Substitutions in a minibinder against an acyl carrier protein

The target is an acyl carrier protein from Acidiphilium: MLATITRIVRSNLNDSGLEMTVDTRPETVPAWNSLKMVDIILDIEDAFTMRFDISDIDKLRTVGDMVDAVIARQAR

The starting design is a helical minibinder of 71 residues: QSENLIIKLLDDLLKANGLSDANDPEIKKEVYEDFQKSARELRKKSKGKVTEEEFQEFLKEFREEIRKAYQ

Co-folded model of the target and the binder:
């Protein structure tokens, strides 16, 4: 999960050397603006064949929260 | 608040359209779903490279679509 999400983020931000952890917050990454966040969310949905709803989005504070949301959706 | 870019964006879009019940979870869900559909279409037209200027124009157009749908 984390490796795939990290690859998606690096690709969207065009930064193959970007260091990320589960504690990384999008707001601390300068290239990660609203447009990129929309693109990243859509790419995650496509990569894991799932759709977030608004309650999932409301919980996303860190990269780790994104991983947890994908896991929760795929467990069903 | 400032750490959730998408929620802030949606809240601003609803507020700009005079939706006084921005707390209504059904309205926010519908707007979010429409936003994602429209954003996917924008990405296809831009071949995956949407500029900030295109995104701001998209937001203006989407704001008007919300107004028509809920007014």
């Amino acid at each position: 999960m984390l490796a795939t999400i990290t690859r998606i983020v690096r690709s969207n931000l065009n930064d193959s050397g970007l260091e990320m952890t589960v504690d990384t917050r999008p707001e601390t990454v300068p290239a990660w603006n609203s447009l990129k966040m929309v693109d990243i969310i859509l790419d995650i949905e496509d990569a894991f064949t799932m759709r977030f709803d608004i309650s999932d989005i409301d919980k996303l504070r860190t990269v780790g929260d994104m991983v947890d949301a994908v896991i929760a959706r795929q467990a069903r | 608040q400032s750490e959730n870019l998408i929620i802030k964006l949606l809240d601003d879009l609803l507020k700009a359209n005079g939706l006084s019940d921005a707390n209504d979870p059904e309205i926010k869900k519908e707007v979010y779903e429409d936003f994602q559909k429209s954003a996917r279409e924008l990405r296809k037209k831009s071949k995956g490279k949407v500029t900030e200027e295109e995104f701001q124009e998209f937001l203006k157009e989407f704001r008007e679509e919300i107004r028509k749908a809920y007014q």

The site runs from target R25 to R61. It combines nonpolar side chains, including L35, M37, V38, L42, I54 and I57, with an acidic row of D39, D43, E45 and D46. Every structure and binding outcome here is a computed prediction, and none comes from an assay.

At the start, the binder's first helix sets L5, I6 and I7 against the surface around target M37 and I57. The second helix lays Y32 on target I54 and I57 and offers R40 and R43 to the acidic row, while binder V50 and F55 cover target L35. This design is the current lead until a variant outranks it.

Trial 1 is F35->L. The variant's predicted grip on the target is about as tight as before. Binder F35, in the second helix, rests on target V38, whereas the smaller leucine finds no lasting contact. The ring therefore seems to contribute little that the design cannot spare. The current lead keeps F35.

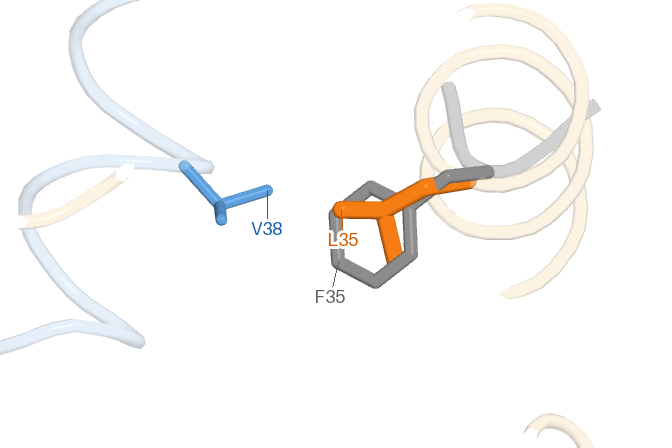
F35->L beside target V38, with the old side chain gray, the new one orange and the target residue blue. Throughout, dashed lines are the polar contacts of just the one model drawn; some don't hold up in repeat predictions, and the text doesn't count them.

Trial 2 is V50->S. With serine in place, the target is predicted to be engaged about as well as by the current lead. The valine sits in a binder loop against target L35, and serine only grazes target L35 and D39. Binder K49 gains a contact with target D39, which may offset the lost nonpolar packing. V50 stays.

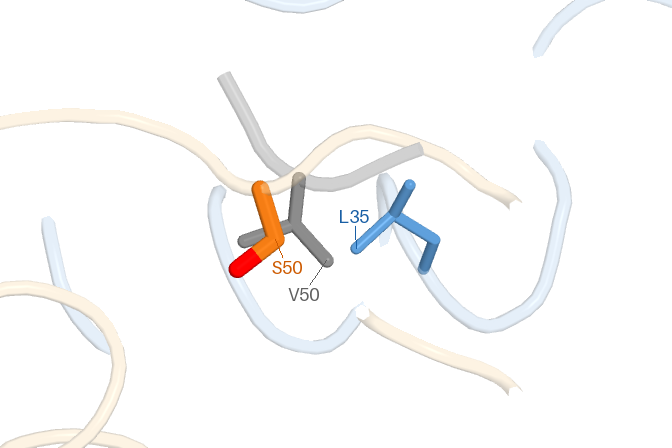
V50->S beside target L35.

Trial 3 is I6->W + R40->E. Think of the pair as a large downgrade to predicted binding. The variant cannot be placed reliably on the target, so only the old contacts offer clues. Binder I6 lies against target M37 and I57, where tryptophan may be too bulky. Binder R40 forms salt bridges with target E45 and D46, which would be expected to repel a glutamate. This trial cannot divide the blame, and neither substitution is kept.

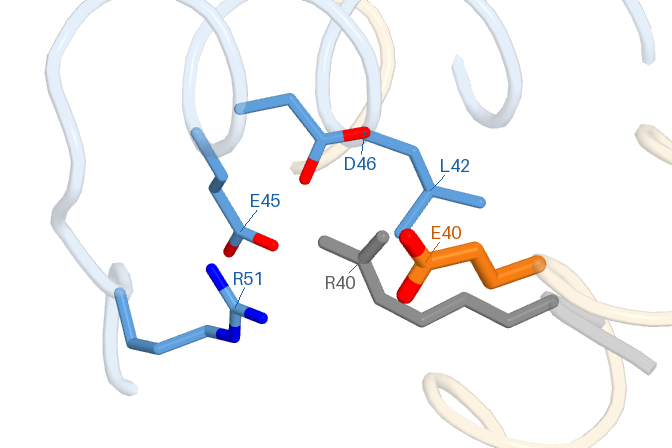
R40->E, with the variant laid onto the earlier design's pose, beside target L42, E45, D46 and R51.

Trial 4 is A39->M. Compared with the current lead, the binder carrying it shows a gain in predicted affinity. Alanine at this second-helix position hardly reaches target V38 and L42. Methionine, longer and flexible, settles against target V38 and probably fills space that the methyl group leaves open. Binder Y32 also gains a hydrogen bond to the backbone of target F52. The variant becomes the current lead.

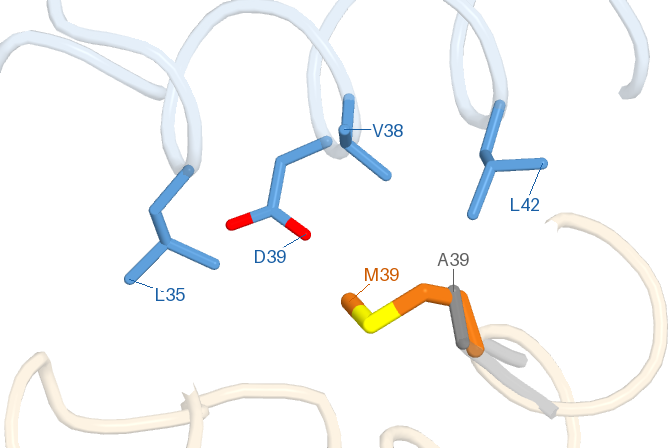
A39->M among target L35, V38, D39 and L42.

Trial 5 is L5->Y + L9->I, both in the first helix. The variant's modelled grip is tighter than before. Binder L5 already touches target W32, N33, S34 and M37. Tyrosine keeps those contacts, extends to target P26 and hydrogen-bonds to the backbone of target W32. A broad ring with a polar tip plausibly suits this partly polar surface. Binder position 9 stays marginal, with leucine brushing target V38 and isoleucine brushing S34 as well.

Elsewhere, binder Y32 and F55 gain packing against target F52 and V38 respectively, while binder I7 loses target I54. The contacts point to the tyrosine, but neither substitution is tested alone, so the credit belongs to the pair. Both are carried forward.

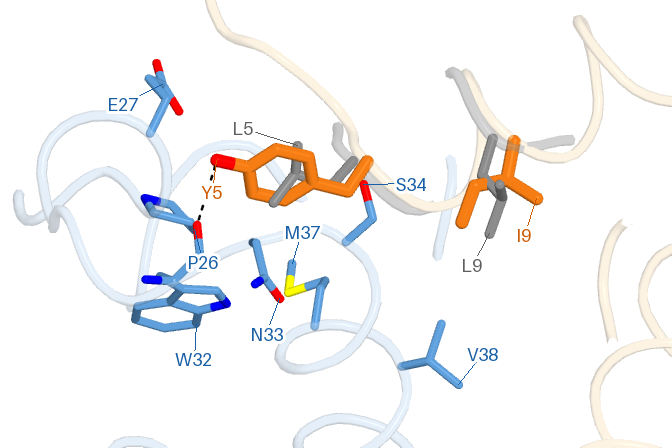
L5->Y + L9->I with target P26, E27, W32, N33, S34, M37 and V38.

Trial 6 is N4->M. With methionine in place, the model has the target engaged less well than by the current lead. Binder N4, in the loop before the first helix, hydrogen-bonds to the backbone of target I57 and L60. Methionine leans on target L60 but has no side-chain amide to make those bonds, a likely cause of the decline. Binder Y32 and F55 also lose their packing against target F52 and V38. New contacts from binder I7 and K28 to target I54, and a salt bridge from binder K29 to target D53, apparently do not compensate. N4 stays.

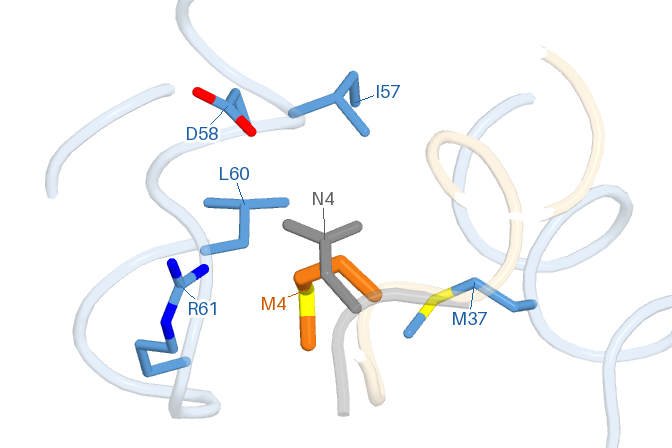
N4->M beside target M37, I57, D58, L60 and R61.

Trial 7 is K29->R + T51->I. This pair is roughly neutral for predicted binding. In the second helix, binder residue 29 lies against target I54 as either lysine or arginine, both long and positively charged. In the following loop, binder residue 51 only skims target L35 before and after. The interface is essentially unchanged, and neither substitution is adopted.

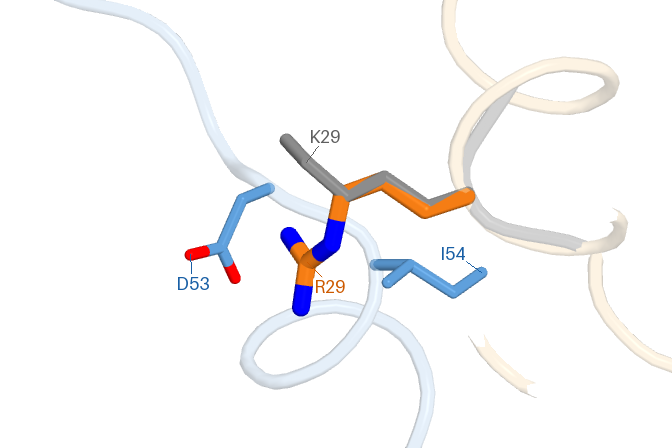
K29->R beside target D53 and I54.

Trial 8 is Y32->K. Relative to the current lead, this binder shows a large loss of predicted affinity. Binder Y32 spreads across target F52, D53, I54 and I57. Lysine preserves the hydrogen bond to the backbone of target F52 but packs only against I54, and binder R43 loses its hydrogen bond to the backbone of target D39. The inference is that the ring's broad surface matters, and that a thin, charged chain cannot replace it merely by making the same bond. The current lead keeps Y32.

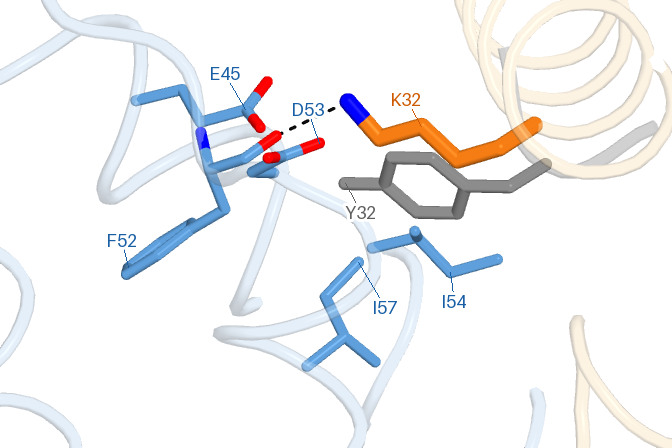
Y32->K among target E45, F52, D53, I54 and I57.

Trial 9 is V50->W. The variant's computed grip is far looser than before. Tryptophan still meets target L35, as valine does, but farther away binder I6 loses target I41 and binder Y32 loses its packing against target F52. Since serine is tolerated here, bulk is the likelier problem: the large ring may shift how the binder sits. The local contact alone does not explain so large a drop. V50 stays.

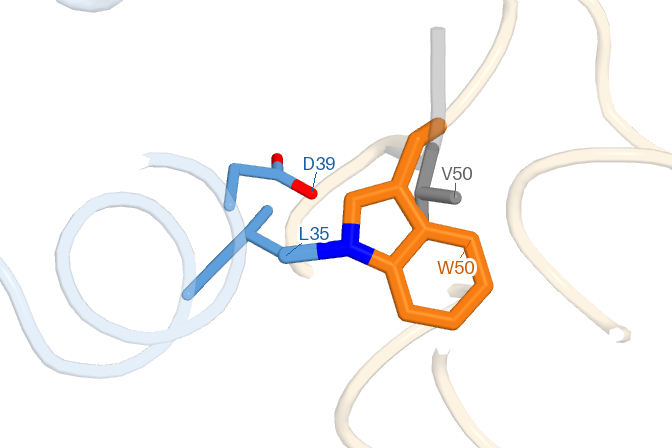
V50->W beside target L35 and D39.

Trial 10 is Q1->S. With serine in place, the target is predicted to be engaged better than by the current lead. Neither residue holds a stable contact with the target from the binder's N terminus. Elsewhere, binder E52 gains a hydrogen bond to target N33 and binder F55 comes away from target V38. Any effect appears indirect, and the contacts do not clearly account for it. The variant becomes the current lead.

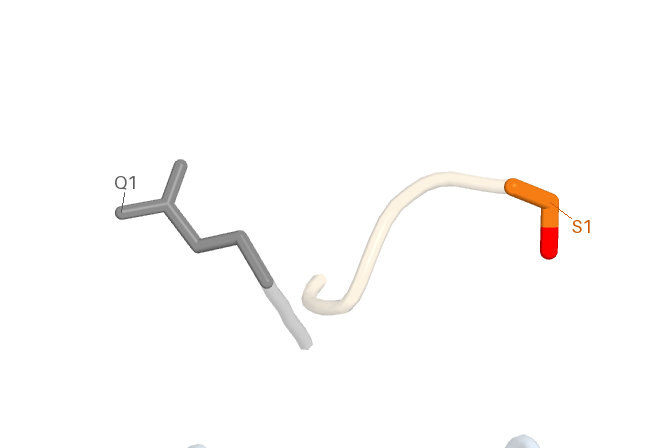
Q1->S, with the old binder laid onto the new pose and no target residue near enough to draw.

Trial 11 is Y32->L. Think of it as a downgrade to modelled binding. Leucine retains packing against target D53 and I54 but gives up F52 and I57, along with the backbone hydrogen bond, and binder K29 loses target I54. Binder Q36, M39 and F55 pick up contacts with target E45, L42 and V38 respectively, without making up the difference. Leucine costs less than lysine does on an earlier lead, which suggests that nonpolar character helps here but does not replace tyrosine's reach. Y32 is retained.

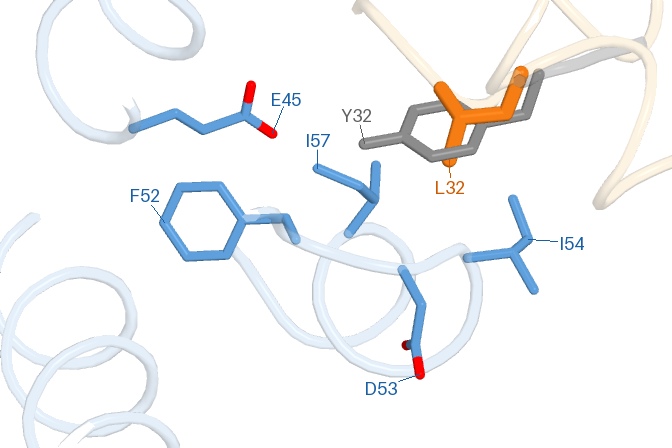
Y32->L among target E45, F52, D53, I54 and I57.

Trial 12 is N4->A. Against the current lead, the binder carrying it shows a loss of computed affinity. Alanine touches target I57, but the hydrogen bonds to the backbone of target I57 and L60 disappear, with no other contact changing. Both a small and a long nonpolar side chain now fall short here, which points to the missing amide more than to size. N4 stays.

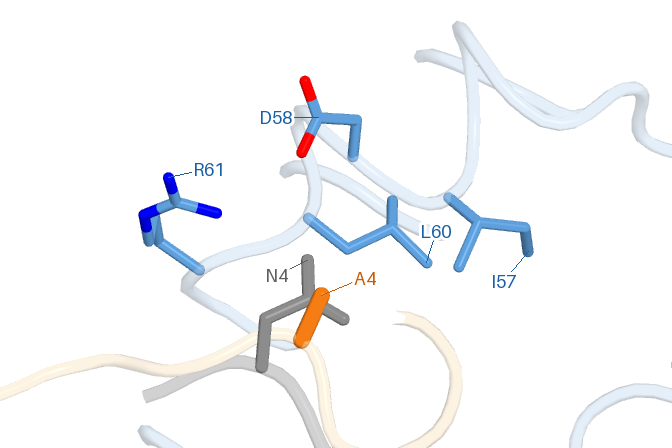
N4->A beside target I57, D58, L60 and R61.

Trial 13 is Q36->R + I66->V. The variant's predicted grip is not appreciably tighter or looser. Binder Q36, in the second helix, only brushes target V38, I41, L42 and E45. Arginine reaches target E45 and R51, forming a salt bridge with the first while bringing like charges together at the second, so attraction and repulsion may cancel. Binder R40 is meanwhile no longer close to target R51. Binder position 66, in the third helix, has no persistent target contact with either side chain. Neither substitution is kept.

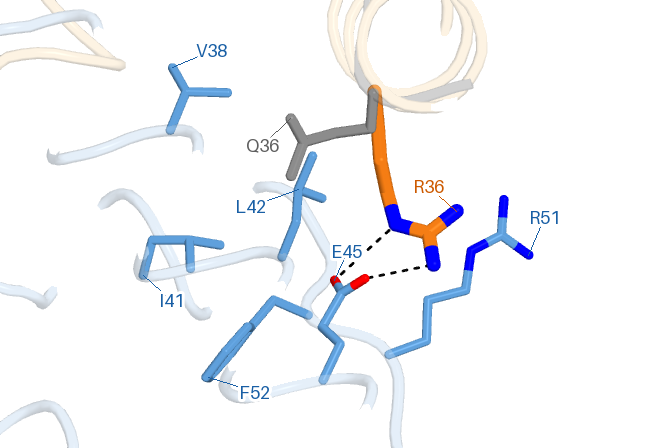
Q36->R in the double variant, with target V38, I41, L42, E45, R51 and F52.

Trial 14 is Q36->R alone. With it in place, the modelled target is engaged about as well as by the current lead. Arginine again pairs with target E45 and approaches target R51, while binder R40 leaves that positive neighbour. This time binder E52 also loses its contacts with target N33 and L35. The result suggests that I66->V is not hiding a benefit in the previous trial, and that a new salt bridge need not pay where both charges are present. Q36 stays.

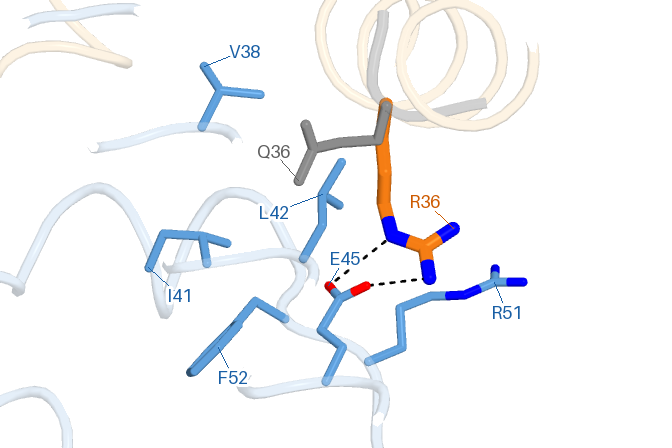
Q36->R alone, with target V38, I41, L42, E45, R51 and F52.

Trial 15 is K47->G. It can be read as a neutral substitution for predicted binding. This binder loop position has no lasting contact with the target as lysine or as glycine, which probably explains why removing the side chain matters so little. The current lead is unchanged.

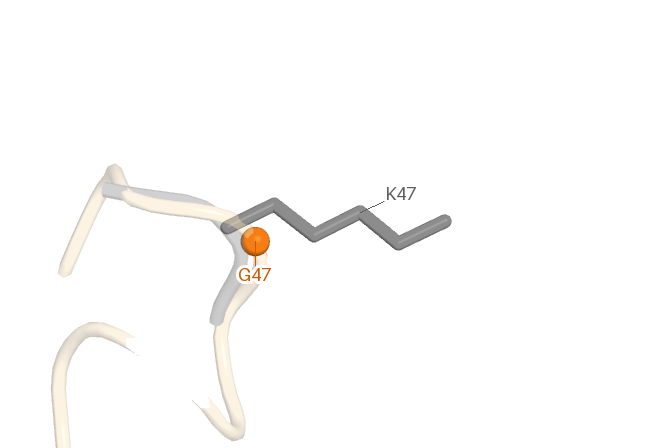
K47->G, with no target residue near enough to draw.

Trial 16 is R40->E. In comparison with the current lead, this binder shows a loss of predicted affinity. Glutamate still rests on target L42 and forms a salt bridge with target R51, but it faces like charges at target E45 and D46, where arginine makes salt bridges. The acidic pair seems to outweigh the basic neighbour. Binder Y32 also loses its hold on target F52 and binder K49 comes near the like charge of target K36, although binder M39 gains target L42. The drop is smaller than in trial 3, hinting that I6->W adds harm of its own, though the two trials start from different leads. R40 stays.

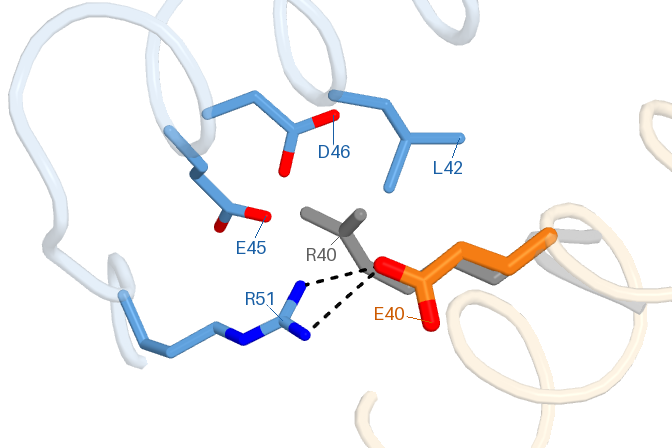
R40->E beside target L42, E45, D46 and R51.

The best design overall is the lead from trial 10, which carries Q1->S + L5->Y + L9->I + A39->M. It has a confidently modelled interface and is predicted to bind far better than the start. Its sequence is: SSENYIIKILDDLLKANGLSDANDPEIKKEVYEDFQKSMRELRKKSKGKVTEEEFQEFLKEFREEIRKAYQ

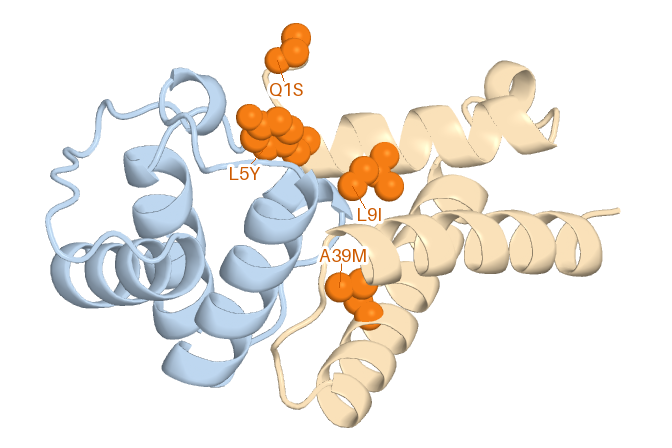
The final complex, with the target pale blue, the binder pale orange and the side chains that differ from the start as orange spheres.

The predictions favor a binder that covers the target's nonpolar surface and hydrogen-bonds to the backbone around it. Binder position 32 does best with tyrosine, spanning target F52, D53, I54 and I57, and position 4 with asparagine, bonded to the backbone of target I57 and L60. Methionine is preferred to alanine at binder position 39, where it reaches target V38. Tyrosine at binder position 5, against target P26 and W32, is favored together with I9. Binder I6 and I7 supply further nonpolar packing, while R40 and R43 meet the acidic row with positive charge. Serine at position 1 is favored for no evident structural reason.

Predicted binding changes little with the substitutions tried at binder positions 29, 35, 36, 47, 51 and 66, and position 50 accepts valine or serine. The predictions argue against tryptophan at 50 and possibly at 6, a negative charge at 40, a nonpolar replacement for the amide at 4, and giving up the aromatic ring at 32.